Side-chain edits in an antibody Fv against a bacterial N-acetyltransferase

An arginine stands out in a loop of the target, an N-acetyltransferase from the Terrabacteria group. Its long, charged side chain follows a short helical turn of proline, serine and leucine, and precedes a glycine and a glutamine.

Target sequence: MEFIQEENKIYLNDENNHMLAVVTFPKLQDNMVNIDHTFVDPSLRGQGVAGKLMEAAVAYFRSNGLKAKPTCSYAVKWFSEHPEYNDVLM

Starting Fv: VH: QVQLVQSGAEVKKPGSSVKVSCKASGYTSTRYTFSWVRQAPGQGLEWIGGILPSLDLENYNAKFQGRVTITVDKSTTTAYMELSSLRSEDTAVYFCARYGYSRGGTFEEVWGQGTTVTVSS VL: DIQMTQSPSSLSASVGDRVTITCKASQSILDYLAWYQQKPGKAPKFLIYAASKLQSGVPDRFSGSGSGTDFTLTISSLQPEDFATYFCQQDFESPLTFGQGTKLEIK

Co-folded model of the target and the binder:
Amino acid sequence: MEFIQEENKIYLNDENNHMLAVVTFPKLQDNMVNIDHTFVDPSLRGQGVAGKLMEAAVAYFRSNGLKAKPTCSYAVKWFSEHPEYNDVLM
Amino acid sequence: QVQLVQSGAEVKKPGSSVKVSCKASGYTSTRYTFSWVRQAPGQGLEWIGGILPSLDLENYNAKFQGRVTITVDKSTTTAYMELSSLRSEDTAVYFCARYGYSRGGTFEEVWGQGTTVTVSS
Amino acid sequence: DIQMTQSPSSLSASVGDRVTITCKASQSILDYLAWYQQKPGKAPKFLIYAASKLQSGVPDRFSGSGSGTDFTLTISSLQPEDFATYFCQQDFESPLTFGQGTKLEIK
């Protein structure tokens, strides 16, 4: 089971299409996005799903030449702990 | 109506292994987490690790790295926790927990009854 | 690892009292905090997730607050069935860690 990628978000649904996890990154400017929201449902806790969403988002940004400004609190803290991904920061 | 039933108490010698089972009944969701938590006599709760089968994720407390394996048999909806190289400080009640959603979309948190593991020489 | 420190370690109160238990994380965990209730001989019971969200079926006399490093569980009017040990737990990063517990005794 894989995350679903769209232009402005990466997410995971349950079998009823209810969203259980999401990171959103609406467009700021050409080739720039704002990571403004993360959510992980309590049914997925303890497995590092929020961090996996961030890794998937970084891979997507790298593949598409995007730079990101993290503004949601999880993303801000996550990037501060993961300087190896600073190449995608604005 | 959902229950987790754990295997029975175990008495083990130091250096051996134990494998505790946790069988779920009444669940059909594919999106769930099994976690294992232990509680030594008179002490607090200690997280051992967990598994999210739908994403092939496993996370373990580093205290147990190299000694613990958590697996799920999806066909029987049974989680297992195997702890090797047992020591006397591994004496505890071991709980499994399952976190997920019912068919009706209600969040469910269910715990097993606990399995007492006693390690003595 | 993120250490979770609860206070007090034990507490005596009467039916009808307002009770407050605190939990402090060794680093920011945002709102990734859960509260559990455990009665003697029983498995823990999930009360609160995301610091302040009440689990279905939990009485509304229970509430949680806080973010970052400082969190509070409040029981607004203590009932006899609330005699238990309470644990906080962070789910911000692995390994998940619990506080040492707060034993609530009814006078």
């Amino acid at each position: 089971m894989e995350f679903i990628q769209e232009e402005n978000k990466i997410y995971l649904n349950d079998e009823n299409n209810h969203m259980l996890a999401v990171v959103t990154f609406p467009k700021l400017q050409d080739n720039m996005v704002n990571i403004d929201h993360t959510f992980v449902d309590p049914s997925l806790r303890g497995q590092g799903v929020a961090g996996k969403l961030m890794e998937a988002a970084v891979a997507y940004f790298r593949s598409n030449g995007l730079k990101a400004k993290p503004t949601c609190s999880y993303a801000v803290k996550w990037f501060s702990e993961h300087p190896e991904y600073n190449d995608v920061l604005m | 109506q959902v229950q987790l039933v754990q295997s029975g108490a175990e008495v083990k010698k130091p250096g051996s292994s134990v494998k505790v089972s946790c069988k779920a009944s009444g669940y059909t969701s594919t999106r769930y987490t099994f976690s294992w938590v232990r509680q030594a006599p008179g002490q607090g709760l200690e997280w051992i690790g967990g598994i999210l089968p739908s994403l092939d994720l496993e996370n373990y407390n580093a205290k147990f790295q190299g000694r613990v394996t958590i697996t799920v048999d999806k066909s029987t909806t049974t989680a297992y926790m195997e702890l090797s190289s047992l020591r006397s400080e591994d004496t505890a009640v071991y709980f499994c927990a399952r976190y997920g959603y019912s068919r009706g979309g209600t969040f469910e948190e269910v715990w097993g009854q606990g399995t007492t593991v006693t390690v003595s020489s | 690892d993120i250490q979770m420190t609860q206070s007090p370690s034990s507490l005596s109160a009467s039916v009808g009292d307002r009770v407050t238990i605190t939990c402090k994380a060794s680093q920011s965990i945002l709102d990734y905090l859960a509260w559990y209730q455990q009665k003697p001989g029983k498995a823990p019971k999930f009360l609160i997730y995301a610091a302040s969200k009440l689990q279905s079926g939990v009485p509304d006399r229970f509430s949680g607050s806080g973010s970052g490093t400082d969190f509070t569980l409040t029981i607004s009017s203590l009932q006899p069935e609330d005699f238990a040990t309470y644990f906080c737990q962070q789910d911000f990063e692995s390994p998940l860690t619990f506080g040492q517990g707060t034993k609530l005794e009814i006078k």

Antibody residues carry the prefix H: or L: for the heavy or light chain, and target residues, such as this arginine, R45, carry none. Numbering is sequential along each chain. All structures, and the direction of every change in binding, come from computation and have not been checked by experiment. Each mutant is compared with the parent, the best design up to that point.

1. H:L55I with L:S28W gives a predicted loss. In the parent, H:L55 of CDR-H2 lies against the hydrophobic side chains of M1, F3 and L12, while L:S28 of CDR-L1 only grazes K77. Branching nearer the backbone may spoil the first fit, or tryptophan may crowd the second. The mutant has no reliable modelled pose, so the cause remains open.

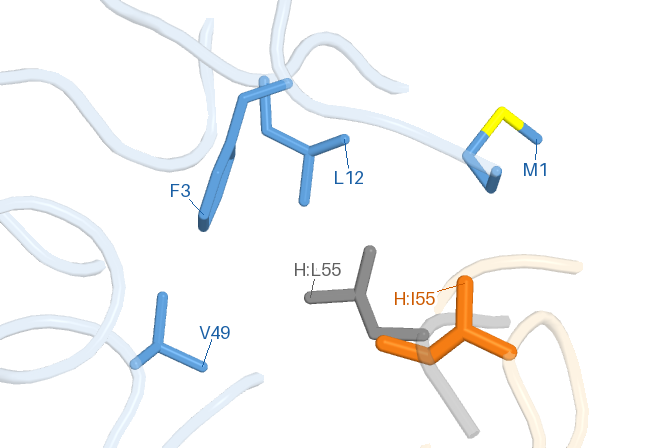
H:L55I is overlaid on the parent's pose near M1, F3 and L12, with the old side chain gray, the new one orange and target residues blue. These views use one predicted model apiece and draw its polar contacts as dashes; only those that persist from model to model count as bonds in the text.

2. H:T30N with H:F107E is strongly disfavored by the calculation. H:T30 of CDR-H1 hydrogen-bonds to E15, and H:F107 of CDR-H3 covers P42 and S43. The mutant cannot be placed with confidence. Trading a ring for a carboxylate beside a proline and near the acidic D41 is plausibly costly, though either edit could be responsible.

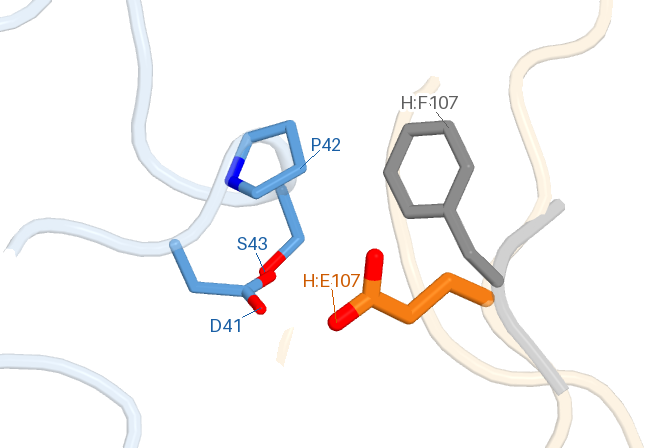
H:F107E is overlaid on the parent's pose beside D41, P42 and S43.

3. H:L52F with L:L30Y gives a large predicted gain and becomes the parent. In CDR-H2, leucine touches L44 and Q47, whereas phenylalanine spans L20, S43 and L44, probably covering this largely nonpolar patch more fully. In CDR-L1, tyrosine keeps leucine's contacts with S73 and Y74 and adds a hydrogen bond to S73. The pose also shifts: H:R31 exchanges a hydrogen bond to the N13 backbone for a salt bridge with D41, and H:N59 moves its hydrogen bond from the backbone of Q47 to that of G46. This comparison alone cannot divide the credit.

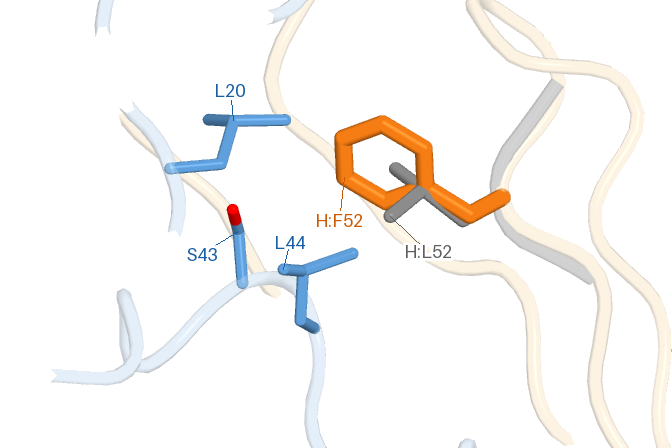
H:L52F is shown with L20, S43 and L44, the old binder overlaid on the new pose.

4. The calculation disfavors H:T33S with H:S54Y. Serine preserves the hydrogen bond from CDR-H1 to the S43 backbone and also touches Q47. In CDR-H2, tyrosine replaces a faint contact with E15, reaching L12 and bonding to the M1 backbone. However, the pose moves, separating H:F52 from L20 and breaking the salt bridge between H:R31 and D41. These losses may outweigh the new contacts.

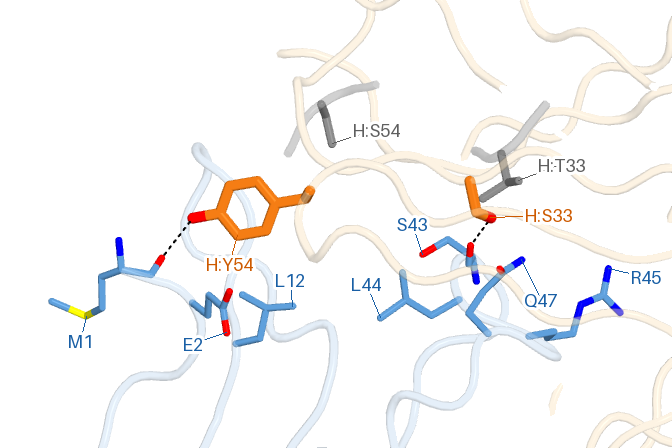
H:T33S and H:S54Y are shown with M1, L12, S43 and Q47.

5. H:F52M with L:Y30R brings a large predicted loss. Methionine retains L44 but gives up L20 and S43, suggesting that a flexible chain substitutes poorly for a broad ring. Arginine leaves S73 and Y74 to hydrogen-bond with T38. Although L:E93 gains a salt bridge with K77, H:R31 loses its own with D41.

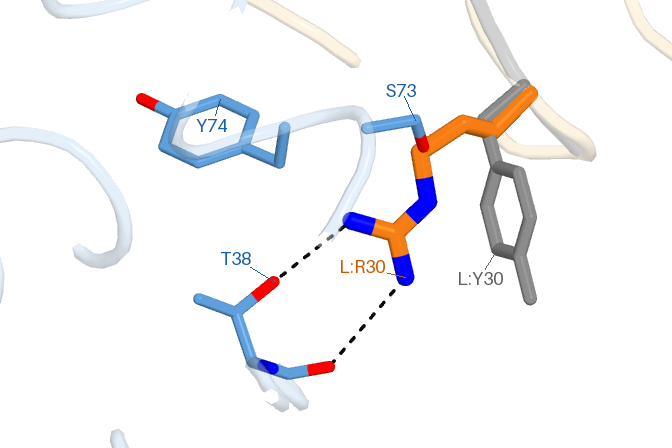
L:Y30R is shown with T38, S73 and Y74, the old binder overlaid on the new pose.

6. Pairing H:Y32W with H:E58A leads to a predicted loss. The CDR-H1 aromatic only brushes S43, before and after, and the CDR-H2 position stays at the fringe of Q47. The contacts do not explain the result.

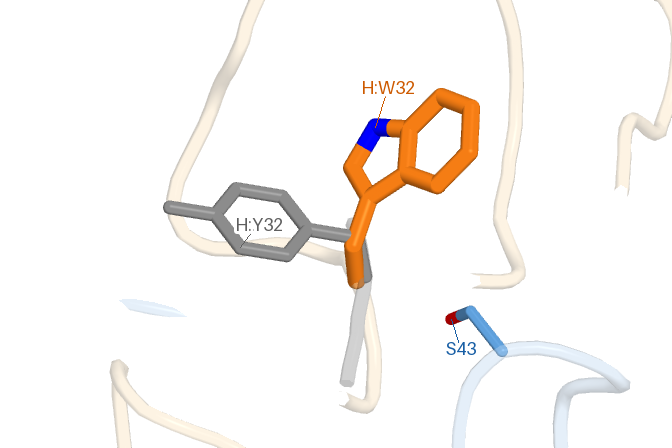
H:Y32W is shown beside S43.

7. H:L55F alone is disfavored by the calculation. Leucine rests on L12 and D14 in this parent; phenylalanine rests on L12 and L20, and H:R31 picks up a hydrogen bond to target H18. Nothing here is an obvious penalty, but the larger, stiffer side chain may fit this spot less comfortably.

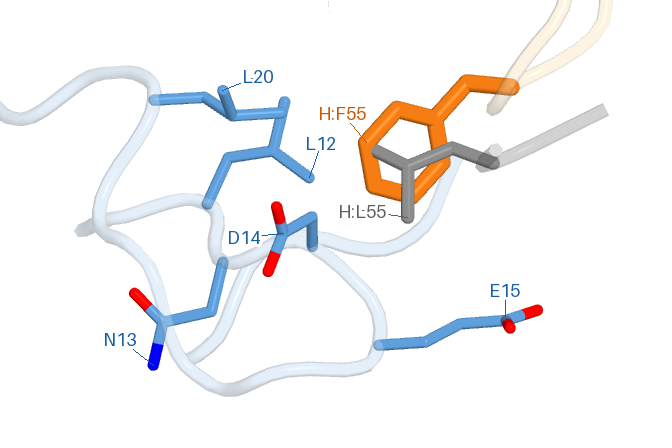
H:L55F is shown with L12, D14 and L20.

8. L:Y49E leaves predicted binding essentially unchanged, and the parent is kept. This framework tyrosine has no consistent contact with the target, and glutamate just reaches P42. H:Y99 loses its contact with S43 and its hydrogen bond to the R45 backbone, a caution against blaming other outcomes on that bond alone.

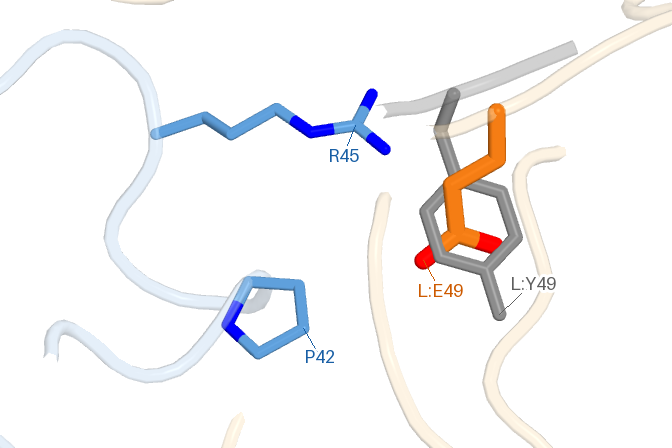
L:Y49E is shown near P42 and R45.

9. For H:Y99P with L:L96I, the predicted loss is large. H:Y99 of CDR-H3 lies against S43 and R45 and bonds to the R45 backbone, while L:L96 of CDR-L3 sits on G46. No dependable pose emerges for the mutant. Proline removes the aromatic ring and restricts the backbone, and isoleucine changes the shape offered to G46, so both could disturb the fit around the arginine.

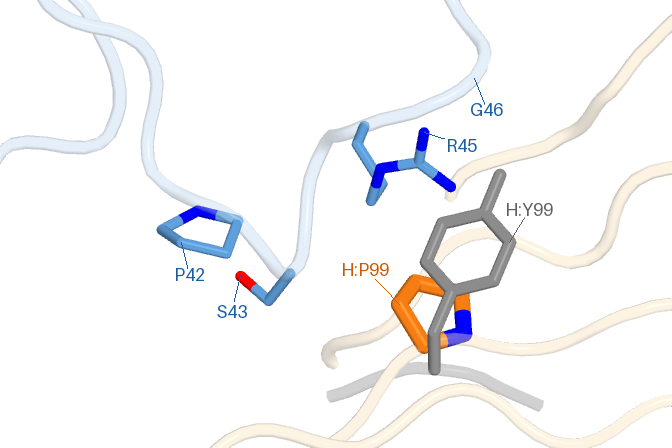
H:Y99P is shown with S43, R45 and G46.

10. H:F52L with H:F107M is heavily disfavored in the calculation. Leucine returns to L44 and Q47, abandoning L20 and S43. Methionine still meets P42 and S43, though without a flat aromatic face. The result agrees with a preference for H:F52, but the second edit may share the cost.

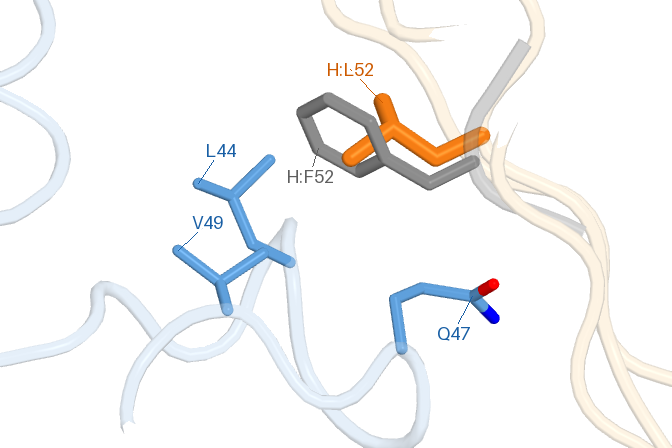
H:F52L is shown with L44, Q47 and V49, the old binder overlaid on the new pose.

11. H:L57I with L:Y30I produces a predicted loss. In CDR-H2, isoleucine keeps Q47 but loses M1. In CDR-L1, it scarcely reaches S73 and gives up both Y74 and tyrosine's hydrogen bond. The salt bridge from H:R31 to D41 also disappears. A β-branched side chain may reach these surfaces less well.

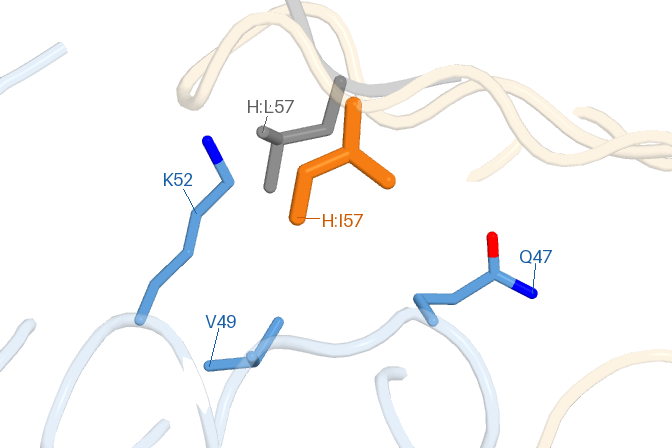
H:L57I is shown with Q47, V49 and K52, the old binder overlaid on the new pose.

12. H:E109D by itself causes a large predicted loss. The CDR-H3 glutamate forms a salt bridge with R45, whereas aspartate makes no lasting target contact. Hydrogen bonds from H:G50 to Q47 and from H:N59 to G46 go as well. The charge is the same and the side chain only one methylene shorter, so reach appears to be decisive.

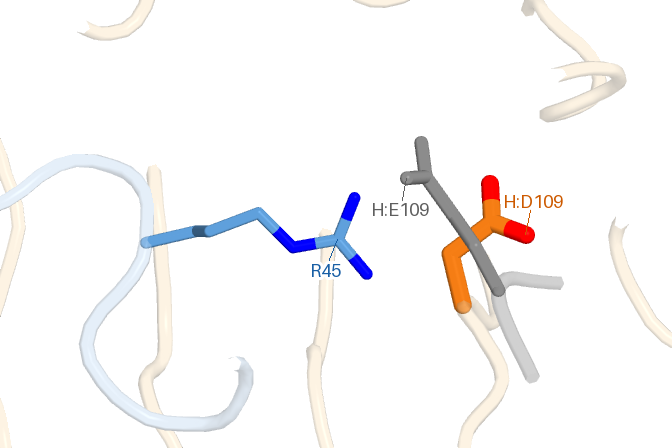
H:E109D is shown beside R45.

13. H:Y32T with L:Y32F is disfavored by the calculation. The heavy-chain position skims S43 with either residue, and the CDR-L1 position has no regular target partner. H:Y99 loses its bond to the R45 backbone, but the direct contacts offer no explanation.

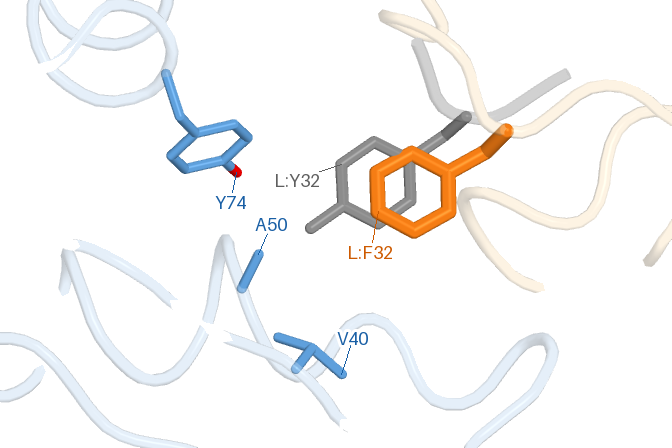
L:Y32F is shown with V40, A50 and Y74.

14. H:E58T with L:Y32K yields a predicted gain, and both edits pass into the parent. Threonine, like glutamate, is only marginally in touch with Q47, and lysine, like tyrosine, has no persistent contact. The contacts therefore leave the gain unexplained. Both edits make the antibody more positive, which might suit a target rich in acidic residues, although removing the same glutamate in mutant 6 accompanies a loss.

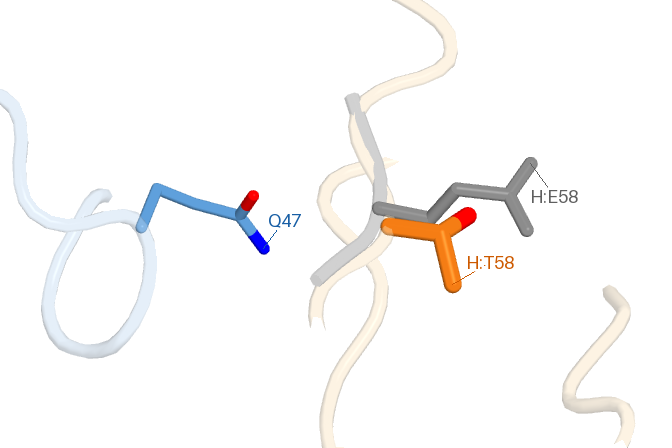
H:E58T is shown beside Q47.

15. Combining H:L57I with L:D91Y results in a large predicted loss. This time isoleucine keeps both M1 and Q47. In CDR-L3, tyrosine still lies against R45 but cannot replace aspartate's salt bridge to it. The missing charge pair is the likelier cause, though H:L57I also occurs in the disfavored mutant 11 and may contribute.

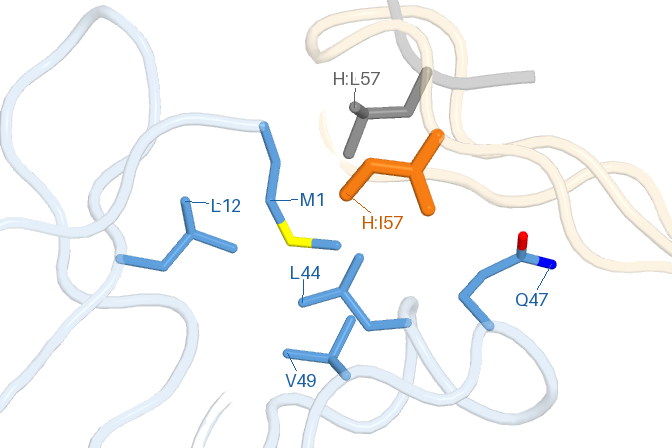
H:L57I is shown with M1, L44 and Q47.

16. L:L96V is strongly disfavored by the calculation. Both side chains touch G46, but with valine, H:L57 and H:N59 no longer rest against Q47, and H:Y99 loses its bond to the R45 backbone. Because glycine has no side chain, the antibody must supply the bulk here, and valine may be too short to keep the loop seated.

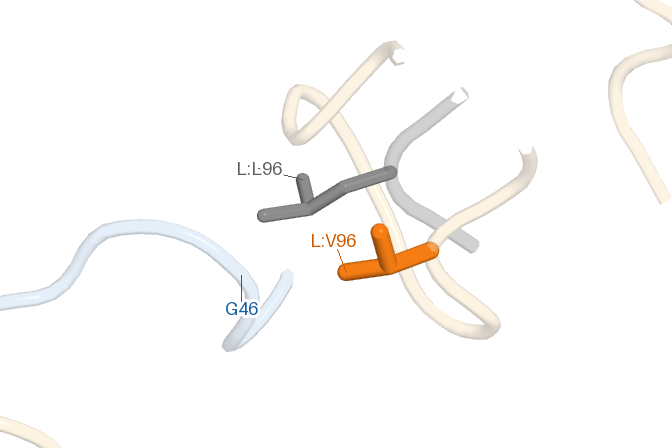
L:L96V is shown beside G46.

17. L:Y30L gives a predicted gain and is carried forward. In this parent, tyrosine touches S73, Y74 and K77 without a hydrogen bond to S73. Leucine, the starting residue, keeps S73 and Y74, apparently supplying the useful packing with less bulk. This suggests that the gain in mutant 3 comes mainly from H:L52F, although the backgrounds differ.

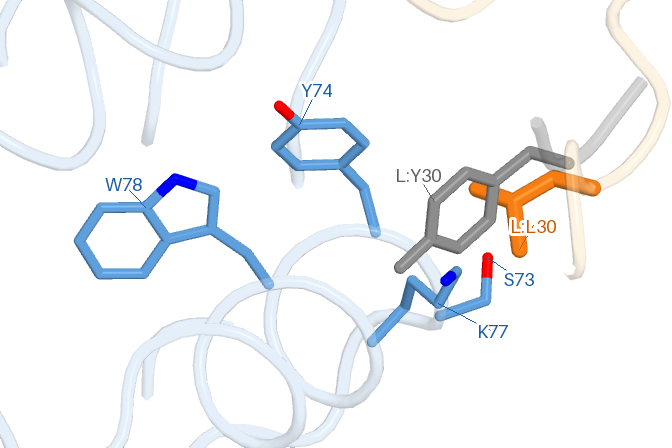
L:Y30L is shown with S73, Y74 and K77.

18. H:F52N leads to a predicted loss. Asparagine holds on to L44 but not L20 or S43, and H:F107 also parts from S43. New contacts of H:W47 with G46 and H:L55 with L44 evidently do not compensate. As a single edit, it supports the inference that this patch prefers a large nonpolar ring to a small amide.

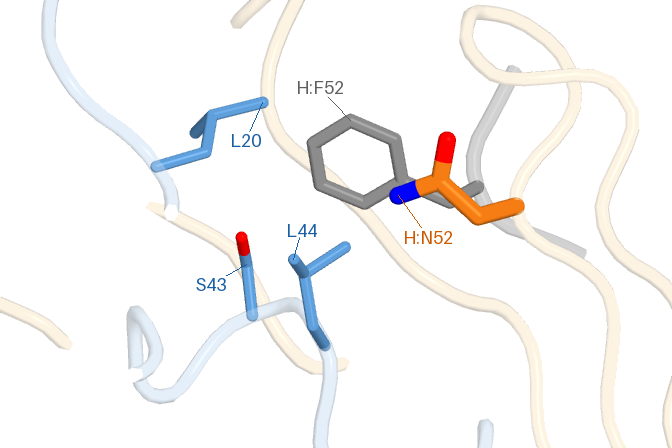
H:F52N is shown with L20, S43 and L44.

The best design overall is mutant 17, which differs from the start by H:L52F, H:E58T and L:Y32K. It shows a large predicted gain over the starting Fv, and its interface is modelled with confidence.

Final Fv: VH: QVQLVQSGAEVKKPGSSVKVSCKASGYTSTRYTFSWVRQAPGQGLEWIGGIFPSLDLTNYNAKFQGRVTITVDKSTTTAYMELSSLRSEDTAVYFCARYGYSRGGTFEEVWGQGTTVTVSS VL: DIQMTQSPSSLSASVGDRVTITCKASQSILDKLAWYQQKPGKAPKFLIYAASKLQSGVPDRFSGSGSGTDFTLTISSLQPEDFATYFCQQDFESPLTFGQGTKLEIK

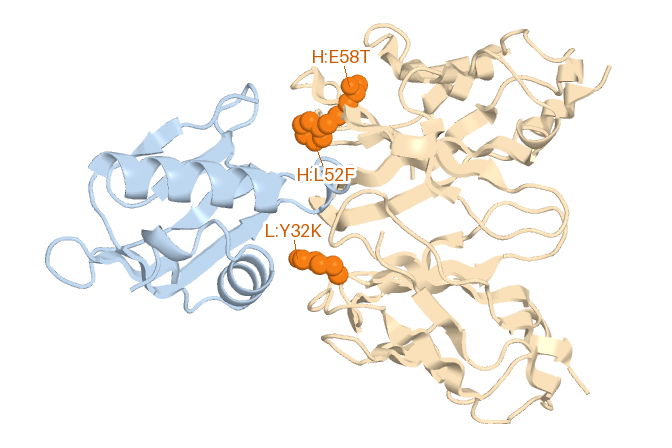
The final complex has the target in pale blue and the antibody in pale orange, with side chains that differ from the start as orange spheres.

The predictions favor a binder that surrounds R45 and its neighbors. H:E109 and L:D91 supply carboxylates for the arginine, with glutamate's full length needed on the heavy chain. H:Y99 and H:F107 lay aromatic rings along P42, S43 and R45, although neither is varied alone, and L:L96 provides leucine's reach against G46. Beside this core, the calculation prefers the ring of H:F52 across L20, S43 and L44, with leucines at H:L55 against L12 and L:L30 against S73 and Y74. The threonine and lysine at H:T58 and L:K32 are favored as a pair, for reasons the contacts do not reveal.

The changes to avoid, by these predictions, are shortening or removing the acids that meet R45, trimming the leucine over G46, and replacing H:F52 with a smaller or more flexible residue. Extra bulk is no general remedy, since leucine outranks the aromatic tried at both H:L55 and L:L30. Even an edit that preserves charge or hydrophobicity can bring a large predicted loss when it shortens a side chain facing the arginine's loop.